Editing a minibinder against a DUF4939 domain-containing protein

The starting design is a 69-residue minibinder that lays two helices against a DUF4939 domain-containing protein from Astatotilapia calliptera.

Target: LEGDSSHPAPQETLAAATAGPSSAATPSSDGPLPSPEPFTGETEKCSGFLAQCSLIFCEQRRFHNNDGAKIAFFVQMLRDRALKWAQVVLNSDPEISFERFVASFKTVFNREECHM

Starting binder: SSELEEAMDIMMDFIEELLKEARKILKKSGGNNPESIEKALMILKQAGAKMKEMIKILKKAMKKEAKKQ

A model of the two together, with the target as the first chain:
């Protein structure tokens, strides 16, 4: 019983197969701009969420003149109460422009600072 | 309970909070402080904007239900 054949076989399957599929997701998360924190409906986080989304939409060509892509990305980052609200709006107005969708979102979830 | 009901509840919660704050500001100041009046006015305008959004959603939901006749 020797260790001559100790290492040749078990390594290749592990590295090649697993890294490929998982790596696709990982490079996305390490892209030029980080994804925004998911938004659950907390008013105090609304402006920061909007700012992060705006930066991403300005930086990536896939969003330029593409309301569908913007809405899809935006909704993908919504959770809980915010997601439920968005689902209702999109179900009742599936042709909504991104501009009108975001304006409605701001009206609902953002709180304008009236003093300061 | 539908998704519509949940969306309305979320918006009503925000509106209630705004109305309570406006009432508190006006009650505390007695209506004599121009800064307090301005602050309450801005809060009430925001509550009104949220109510307008609720009405839009409800109107669209009614049209969708009518088409299912």
């Amino acid at each position: 019983l020797e260790g001559d054949s100790s290492h040749p076989a078990p390594q290749e399957t592990l590295a090649a197969a697993t890294a490929g599929p998982s790596s696709a997701a990982t490079p996305s998360s390490d892209g030029p701009l980080p994804s925004p924190e998911p938004f659950t409906g907390e008013t105090e986080k609304c402006s920061g969420f909007l700012a992060q989304c705006s930066l991403i939409f300005c930086e990536q060509r896939r969003f330029h003149n593409n309301d569908g892509a913007k809405i899809a990305f935006f909704v993908q980052m919504l959770r809980d109460r915010a997601l439920k609200w968005a689902q209702v709006v999109l179900n009742s107005d599936p042709e909504i422009s991104f501009e009108r969708f975001v304006a409605s979102f701001k009206t609902v979830f953002n709180r304008e600072e009236c003093h300061m | 309970s539908s998704e519509l009901e949940e969306a309305m509840d979320i918006m009503m919660d925000f509106i209630e909070e705004l109305l309570k704050e406006a009432r508190k500001i006006l009650k505390k100041s007695g209506g004599n402080n121009p800064e307090s009046i301005e602050k309450a006015l801005m809060i009430l305008k925001q509550a009104g904007a949220k109510m307008k959004e609720m009405i839009k959603i409800l109107k669209k939901a009614m049209k969708k239900e009518a088409k299912k006749q």

The binder's first helix rests Ala7, Ile10, Met11 and Phe14 on a patch formed by the target's Arg81, Trp85, Val88, Val108 and Phe109. Its second helix runs past the target's Cys114, Glu112, Thr107, Ser104 and Asp93. Nothing here is measured in a lab: all structures and outcomes are computed.

1. Q: Does glutamine in place of the binder's Glu3 make a better binder? A: Yes, it is predicted to be better. Glu3's hydrogen bond to the target's Asn91 goes, and Gln3 only grazes Gln87 and Val88. Elsewhere in the binder, Met11 gains packing on the target's Trp85 and Lys64 adds a hydrogen bond to Asn91, while Met42 leaves Cys114. The benefit may come from this resettling. Gln3 is carried forward.

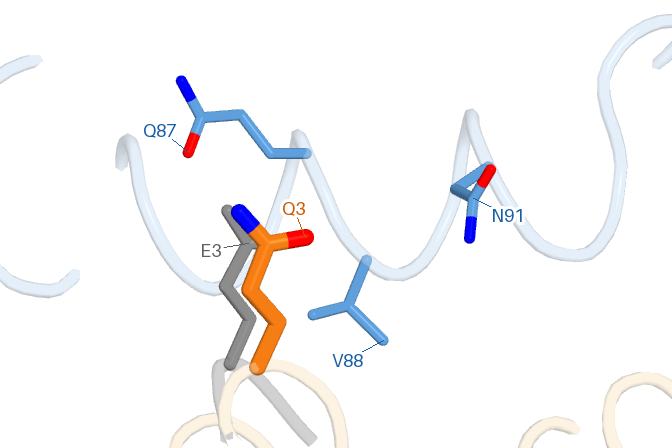
Glutamine (orange) in place of the binder's Glu3 (gray), with the target's Gln87, Val88 and Asn91 in blue. Throughout, dashed lines are the polar contacts of just the one model drawn; only those that persist from model to model count as bonds in the text.

2. Q: With arginine in place of Ala49 and tyrosine in place of Lys60, is the binder predicted to bind more strongly than the running best? A: No, it appears to bind far more weakly. Arg49 gains a salt bridge to the target's Glu112. Tyr60 lies against the target's Ser92 and Asp93 but lacks lysine's salt bridge to Asp93. The contacts do not reveal which edit is responsible, and both are dropped.

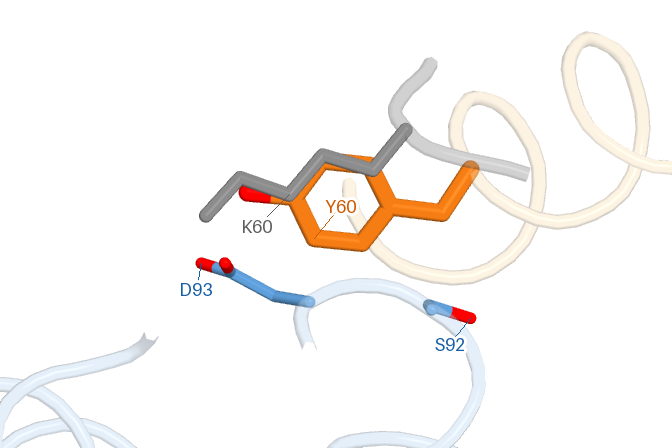
Tyrosine in place of the binder's Lys60, beside the target's Ser92 and Asp93.

3. Q: Do asparagine in place of Gln3 and proline in place of Ala61 weaken or strengthen the binder's grip? A: They greatly weaken the predicted grip. Asn3 grazes the same target residues as Gln3, while Pro61 loses alanine's faint contact with the target's Ser92. Proline may distort the second helix, which would fit neighbouring Lys60 losing its packing on the target's Asp93. Neither edit stays.

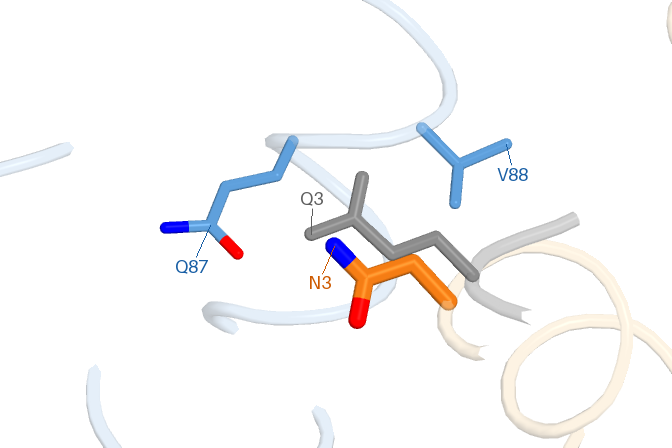
Asparagine in place of the binder's Gln3, near the target's Gln87 and Val88.

4. Q: What do methionine in place of the binder's Glu38 and arginine in place of Leu58 do to binding? A: They enhance predicted binding. Met38 packs against the target's Met116, which glutamate hardly reached, plausibly because the two nonpolar chains suit each other. Position 58 has no lasting target contact either way, and the binder's Ile57 gains the target's Trp85. The credit cannot be divided, and both edits join the running best.

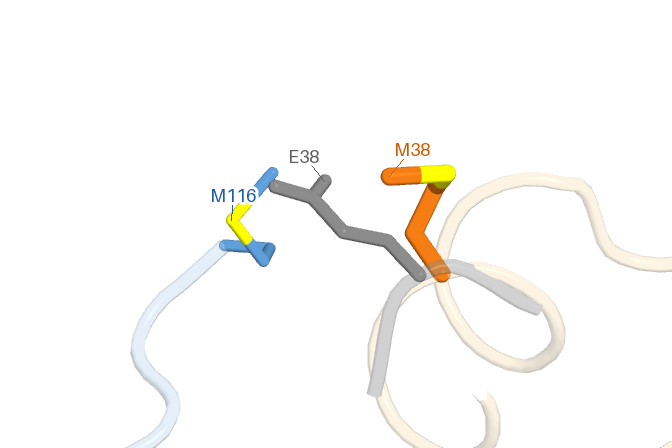
Methionine in place of the binder's Glu38, beside the target's Met116.

5. Q: Do aspartate in place of the binder's Leu18 and alanine in place of Lys64 make a better binder? A: Yes, the prediction improves. Where leucine packed on the target's Arg111, Asp18 forms a salt bridge, and the binder's Glu21 loses its own. Ala64 gives up a hydrogen bond to the backbone of the target's Asn91 and packing on Ser92. The binder's Lys50 now packs on the target's Thr107 and Val108. The new charge pairing may help, though it is not isolated. Both edits are kept.

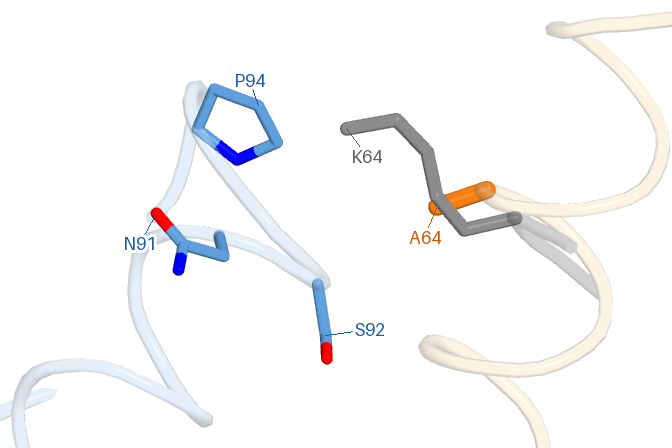
Alanine in place of the binder's Lys64, near the target's Asn91, Ser92 and Pro94.

6. Q: With leucine in place of Asp13 and glycine in place of Lys60, is the binder predicted to bind more strongly? A: No, it appears to bind more weakly. Position 13 makes no lasting target contact in either form. Gly60 loses the packing on the target's Ser92 and Asp93 along with the salt bridge, and the binder's Ile57 leaves Trp85. Lost packing or a floppier helix could explain this. The running best stands.

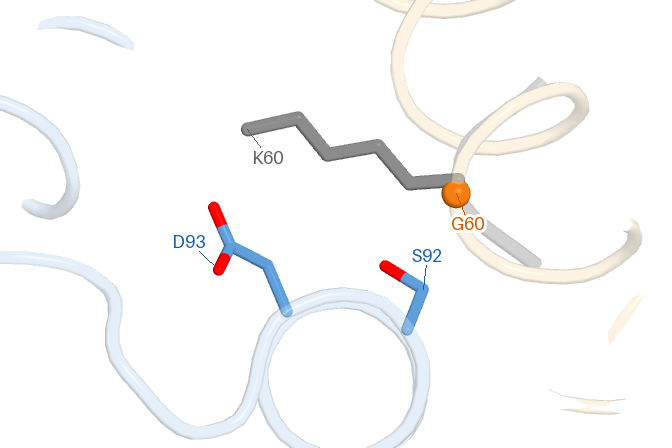
Glycine in place of the binder's Lys60, with the target's Ser92 and Asp93.

7. Q: Do serine in place of Phe14 and alanine in place of Lys50 weaken or strengthen the binder's grip? A: They weaken it sharply in the prediction. Ser14 trades packing on the target's Arg81 and Phe109 for hydrogen bonds to Arg111 and the Val108 backbone. Ala50 still reaches the target's Thr107, but not Val108. The new bonds apparently cannot make up for the lost packing, and both edits are discarded.

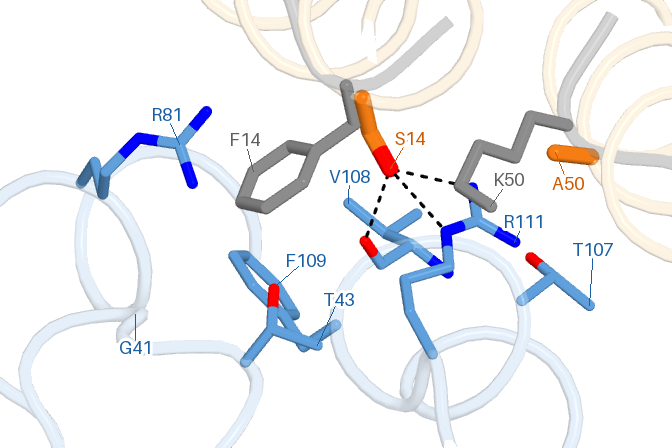
Serine and alanine in place of the binder's Phe14 and Lys50, with target residues including Arg81, Thr107, Val108, Phe109 and Arg111.

8. Q: What do threonine in place of the binder's Ala49 and serine in place of Lys50 do to binding? A: They severely impair predicted binding. Thr49, like alanine, only brushes the target's Thr107. Ser50 hydrogen-bonds to the target's Arg111 and Thr107 backbone, but lysine's packing on Thr107 and Val108 is gone, suggesting that its long carbon chain matters. Neither edit is kept.

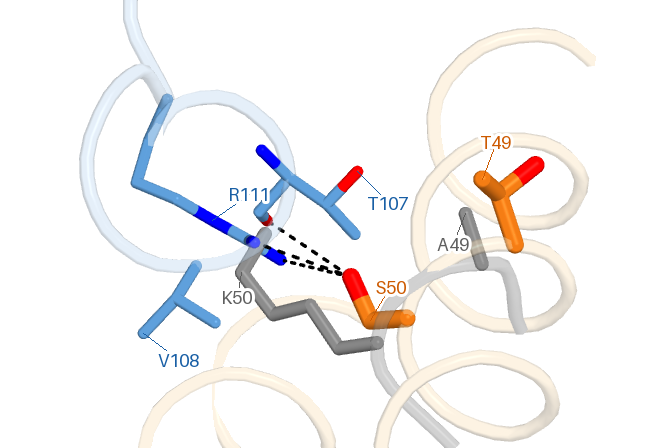
Threonine and serine in place of the binder's Ala49 and Lys50, by the target's Thr107, Val108 and Arg111.

9. Q: Do serine in place of the binder's Glu6 and tyrosine in place of Lys50 make a better binder? A: No, it is predicted to be far poorer. Ser6 loses the packing and salt bridge with the target's Lys84. The binder sits differently, with Tyr50 leaving the target's Thr107 and contacting Arg81 as well as Val108. Either the lost charge pair or the bulky ring could cause the shift. Both edits are dropped.

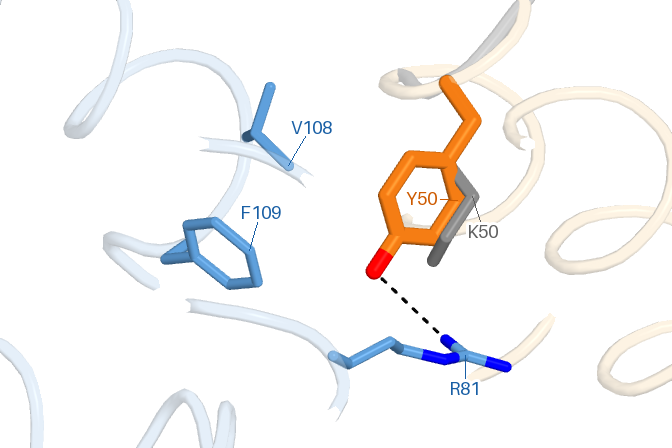
Tyrosine in place of the binder's Lys50, with the old binder laid onto the new pose and the target's Arg81, Val108 and Phe109 drawn.

10. Q: With valine in place of Lys60, is the binder predicted to bind more strongly? A: No, it appears comparable. Val60 keeps the packing on the target's Ser92 and Asp93 without the salt bridge, so the charge seems dispensable. Since glycine lost that packing and tyrosine kept it, modest bulk may suit this spot, though both came with other edits. Lys60 stays.

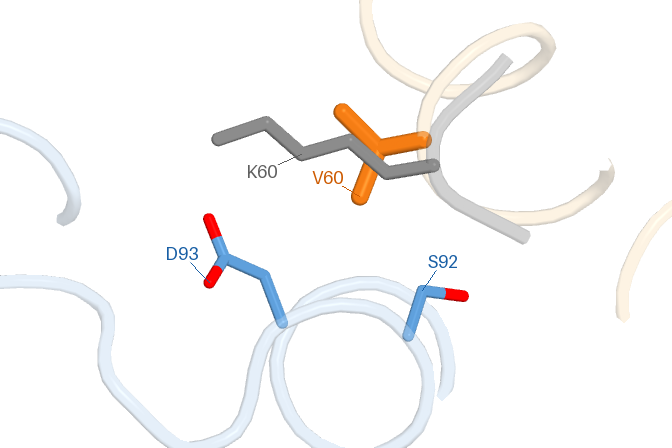
Valine in place of the binder's Lys60, against the target's Ser92 and Asp93.

11. Q: Do tryptophan in place of Leu4 and leucine in place of Ala64 weaken or strengthen the binder's grip? A: The modelled grip is much weaker. Trp4 loses leucine's light touch on the target's Val88. Leu64 reaches the target's Pro94, but the binder's Ile57 comes off Trp85. The added bulk may unsettle this end of the binder. The running best is unchanged.

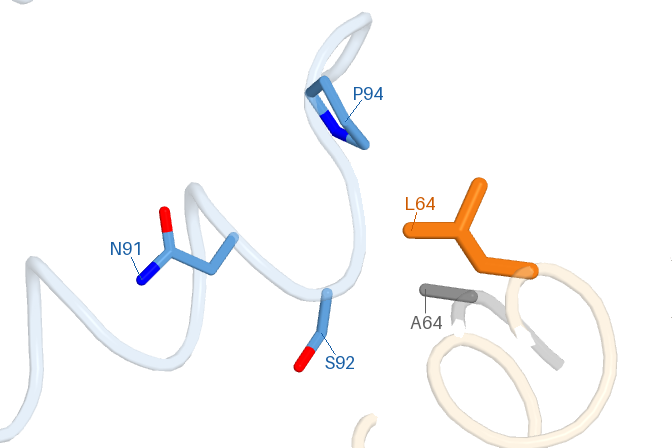
Leucine in place of the binder's Ala64, near the target's Asn91, Ser92 and Pro94.

12. Q: What do tryptophan in place of the binder's Lys50 and glutamine in place of Glu53 do to binding? A: They are predicted to impair it greatly. The binder changes position, and Trp50 lies on the target's Arg81, Trp85, Val108 and Phe109, the patch used by the first helix. Gln53 loses the hydrogen bond to the target's Ser104 and the packing on Ser104 and Thr107. As with tyrosine, a ring at position 50 may favor a poorer arrangement. Neither edit stays.

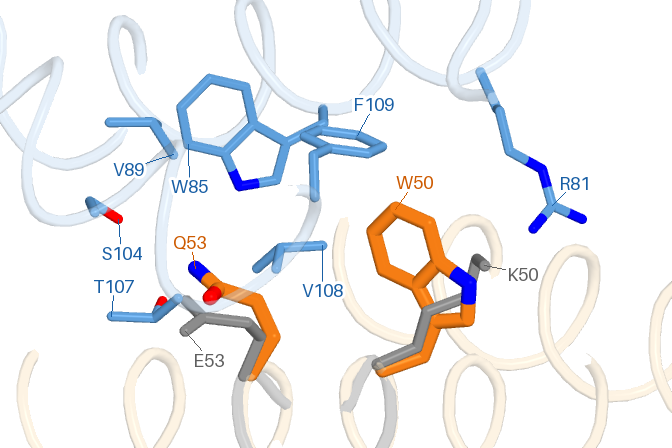
Tryptophan and glutamine in place of the binder's Lys50 and Glu53, with the old binder laid onto the new pose and target residues including Arg81, Trp85, Ser104 and Val108.

13. Q: Do glutamine in place of the binder's Phe14 and aspartate in place of Lys50 make a better binder? A: No, the prediction is far poorer. The complex is too uncertain to assign new contacts. The edits remove side chains that covered the target's Arg81, Phe109, Thr107 and Val108, and polar replacements probably serve that surface badly. Both are discarded.

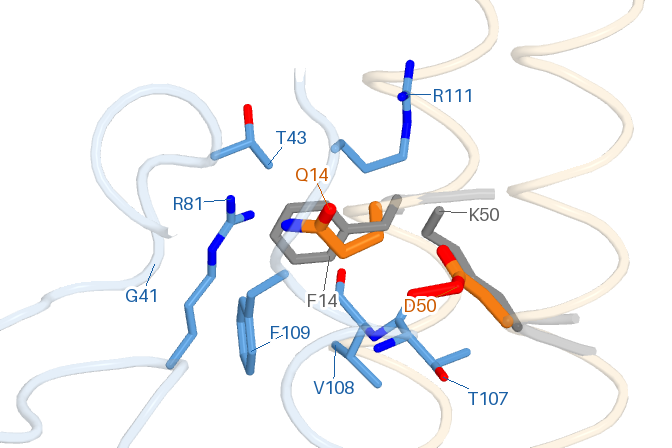
Glutamine and aspartate in place of the binder's Phe14 and Lys50, with target residues including Arg81, Thr107, Val108 and Phe109.

14. Q: With valine in place of Ile10 and proline in place of Glu17, is the binder predicted to bind more strongly? A: No, it appears far weaker. Val10 keeps the target's Arg81 and adds Phe109, while Pro17 loses only a faint contact with Arg111. These contacts do not explain the drop, but proline may disrupt the first helix. The running best stands.

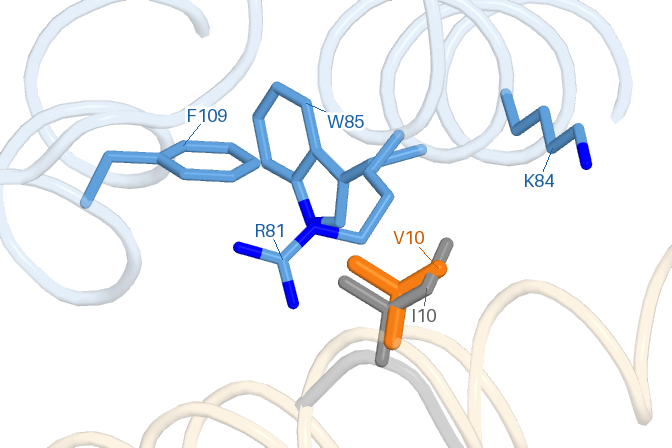
Valine in place of the binder's Ile10, near the target's Arg81, Lys84, Trp85 and Phe109.

15. Q: Do glutamine in place of Leu4 and alanine in place of Asp18 weaken or strengthen the binder's grip? A: They greatly weaken the computed grip, and no reliable placement emerges. Alanine cannot form the salt bridge to the target's Arg111. Yet Leu4, which only brushed the target's Val88, may matter too, perhaps for the binder's fold. Neither edit is kept.

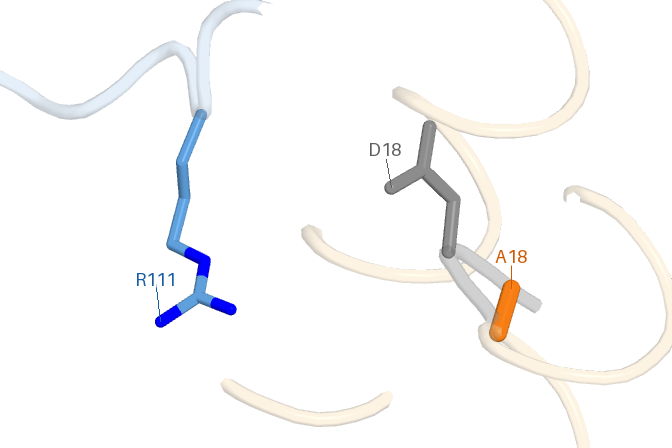
Alanine in place of the binder's Asp18, with the target's Arg111.

16. Q: What do glutamate in place of the binder's Met11 and asparagine in place of Phe14 do to binding? A: They severely impair predicted binding, leaving the binder's position uncertain. Met11 covered the target's Trp85 and Val108, and Phe14 covered Arg81 and Phe109. Burying charged or polar groups on this largely nonpolar patch is probably costly. Both edits are dropped.

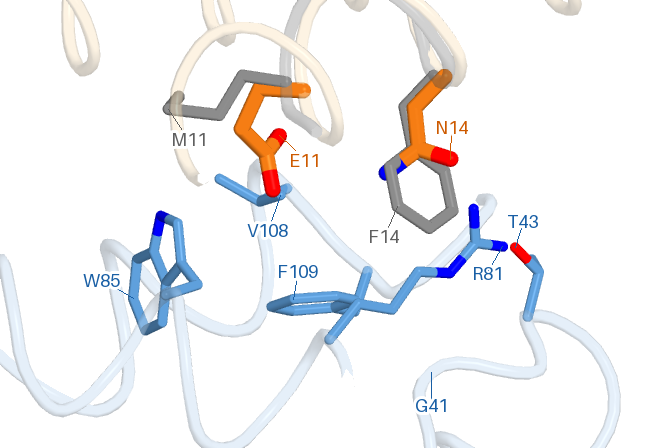
Glutamate and asparagine in place of the binder's Met11 and Phe14, with the variant laid onto the earlier design's pose and target residues including Arg81, Trp85, Val108 and Phe109.

The overall best is the design from trial 5, carrying Gln3, Asp18, Met38, Arg58 and Ala64. It is predicted to bind far better than the start, with a confidently modelled interface.

Final binder: SSQLEEAMDIMMDFIEEDLKEARKILKKSGGNNPESIMKALMILKQAGAKMKEMIKIRKKAMKAEAKKQ

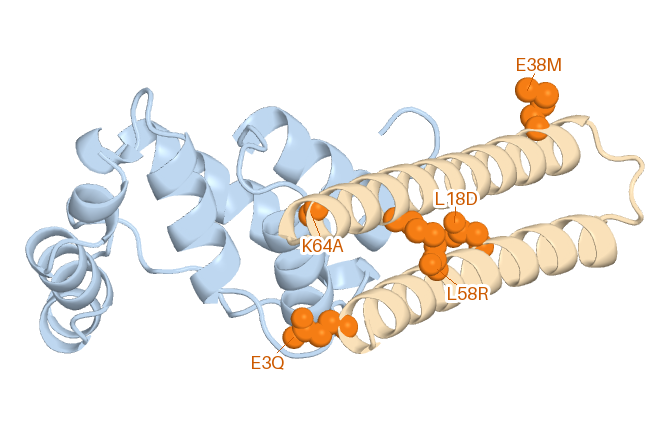
The final complex, with the target pale blue, the binder pale orange and side chains that differ from the start as orange spheres.

The predictions favor nonpolar binder side chains at Ala7, Ile10, Met11, Phe14 and Ile57, covering the target's Arg81, Trp85, Val88, Val89, Val108 and Phe109. They favor the long, slim Lys50 across the target's Thr107 and Val108, with the binder's Glu53 hydrogen-bonding to Ser104. Acidic binder residues at 6 and 18 pair with the target's Lys84 and Arg111, while position 60 seems to need packing more than charge.

Most edits come in pairs, so the cautions are inferences: avoid polar residues at binder positions 11 and 14, short or aromatic ones at 50, added bulk at 4 and 64 together, and proline within either helix.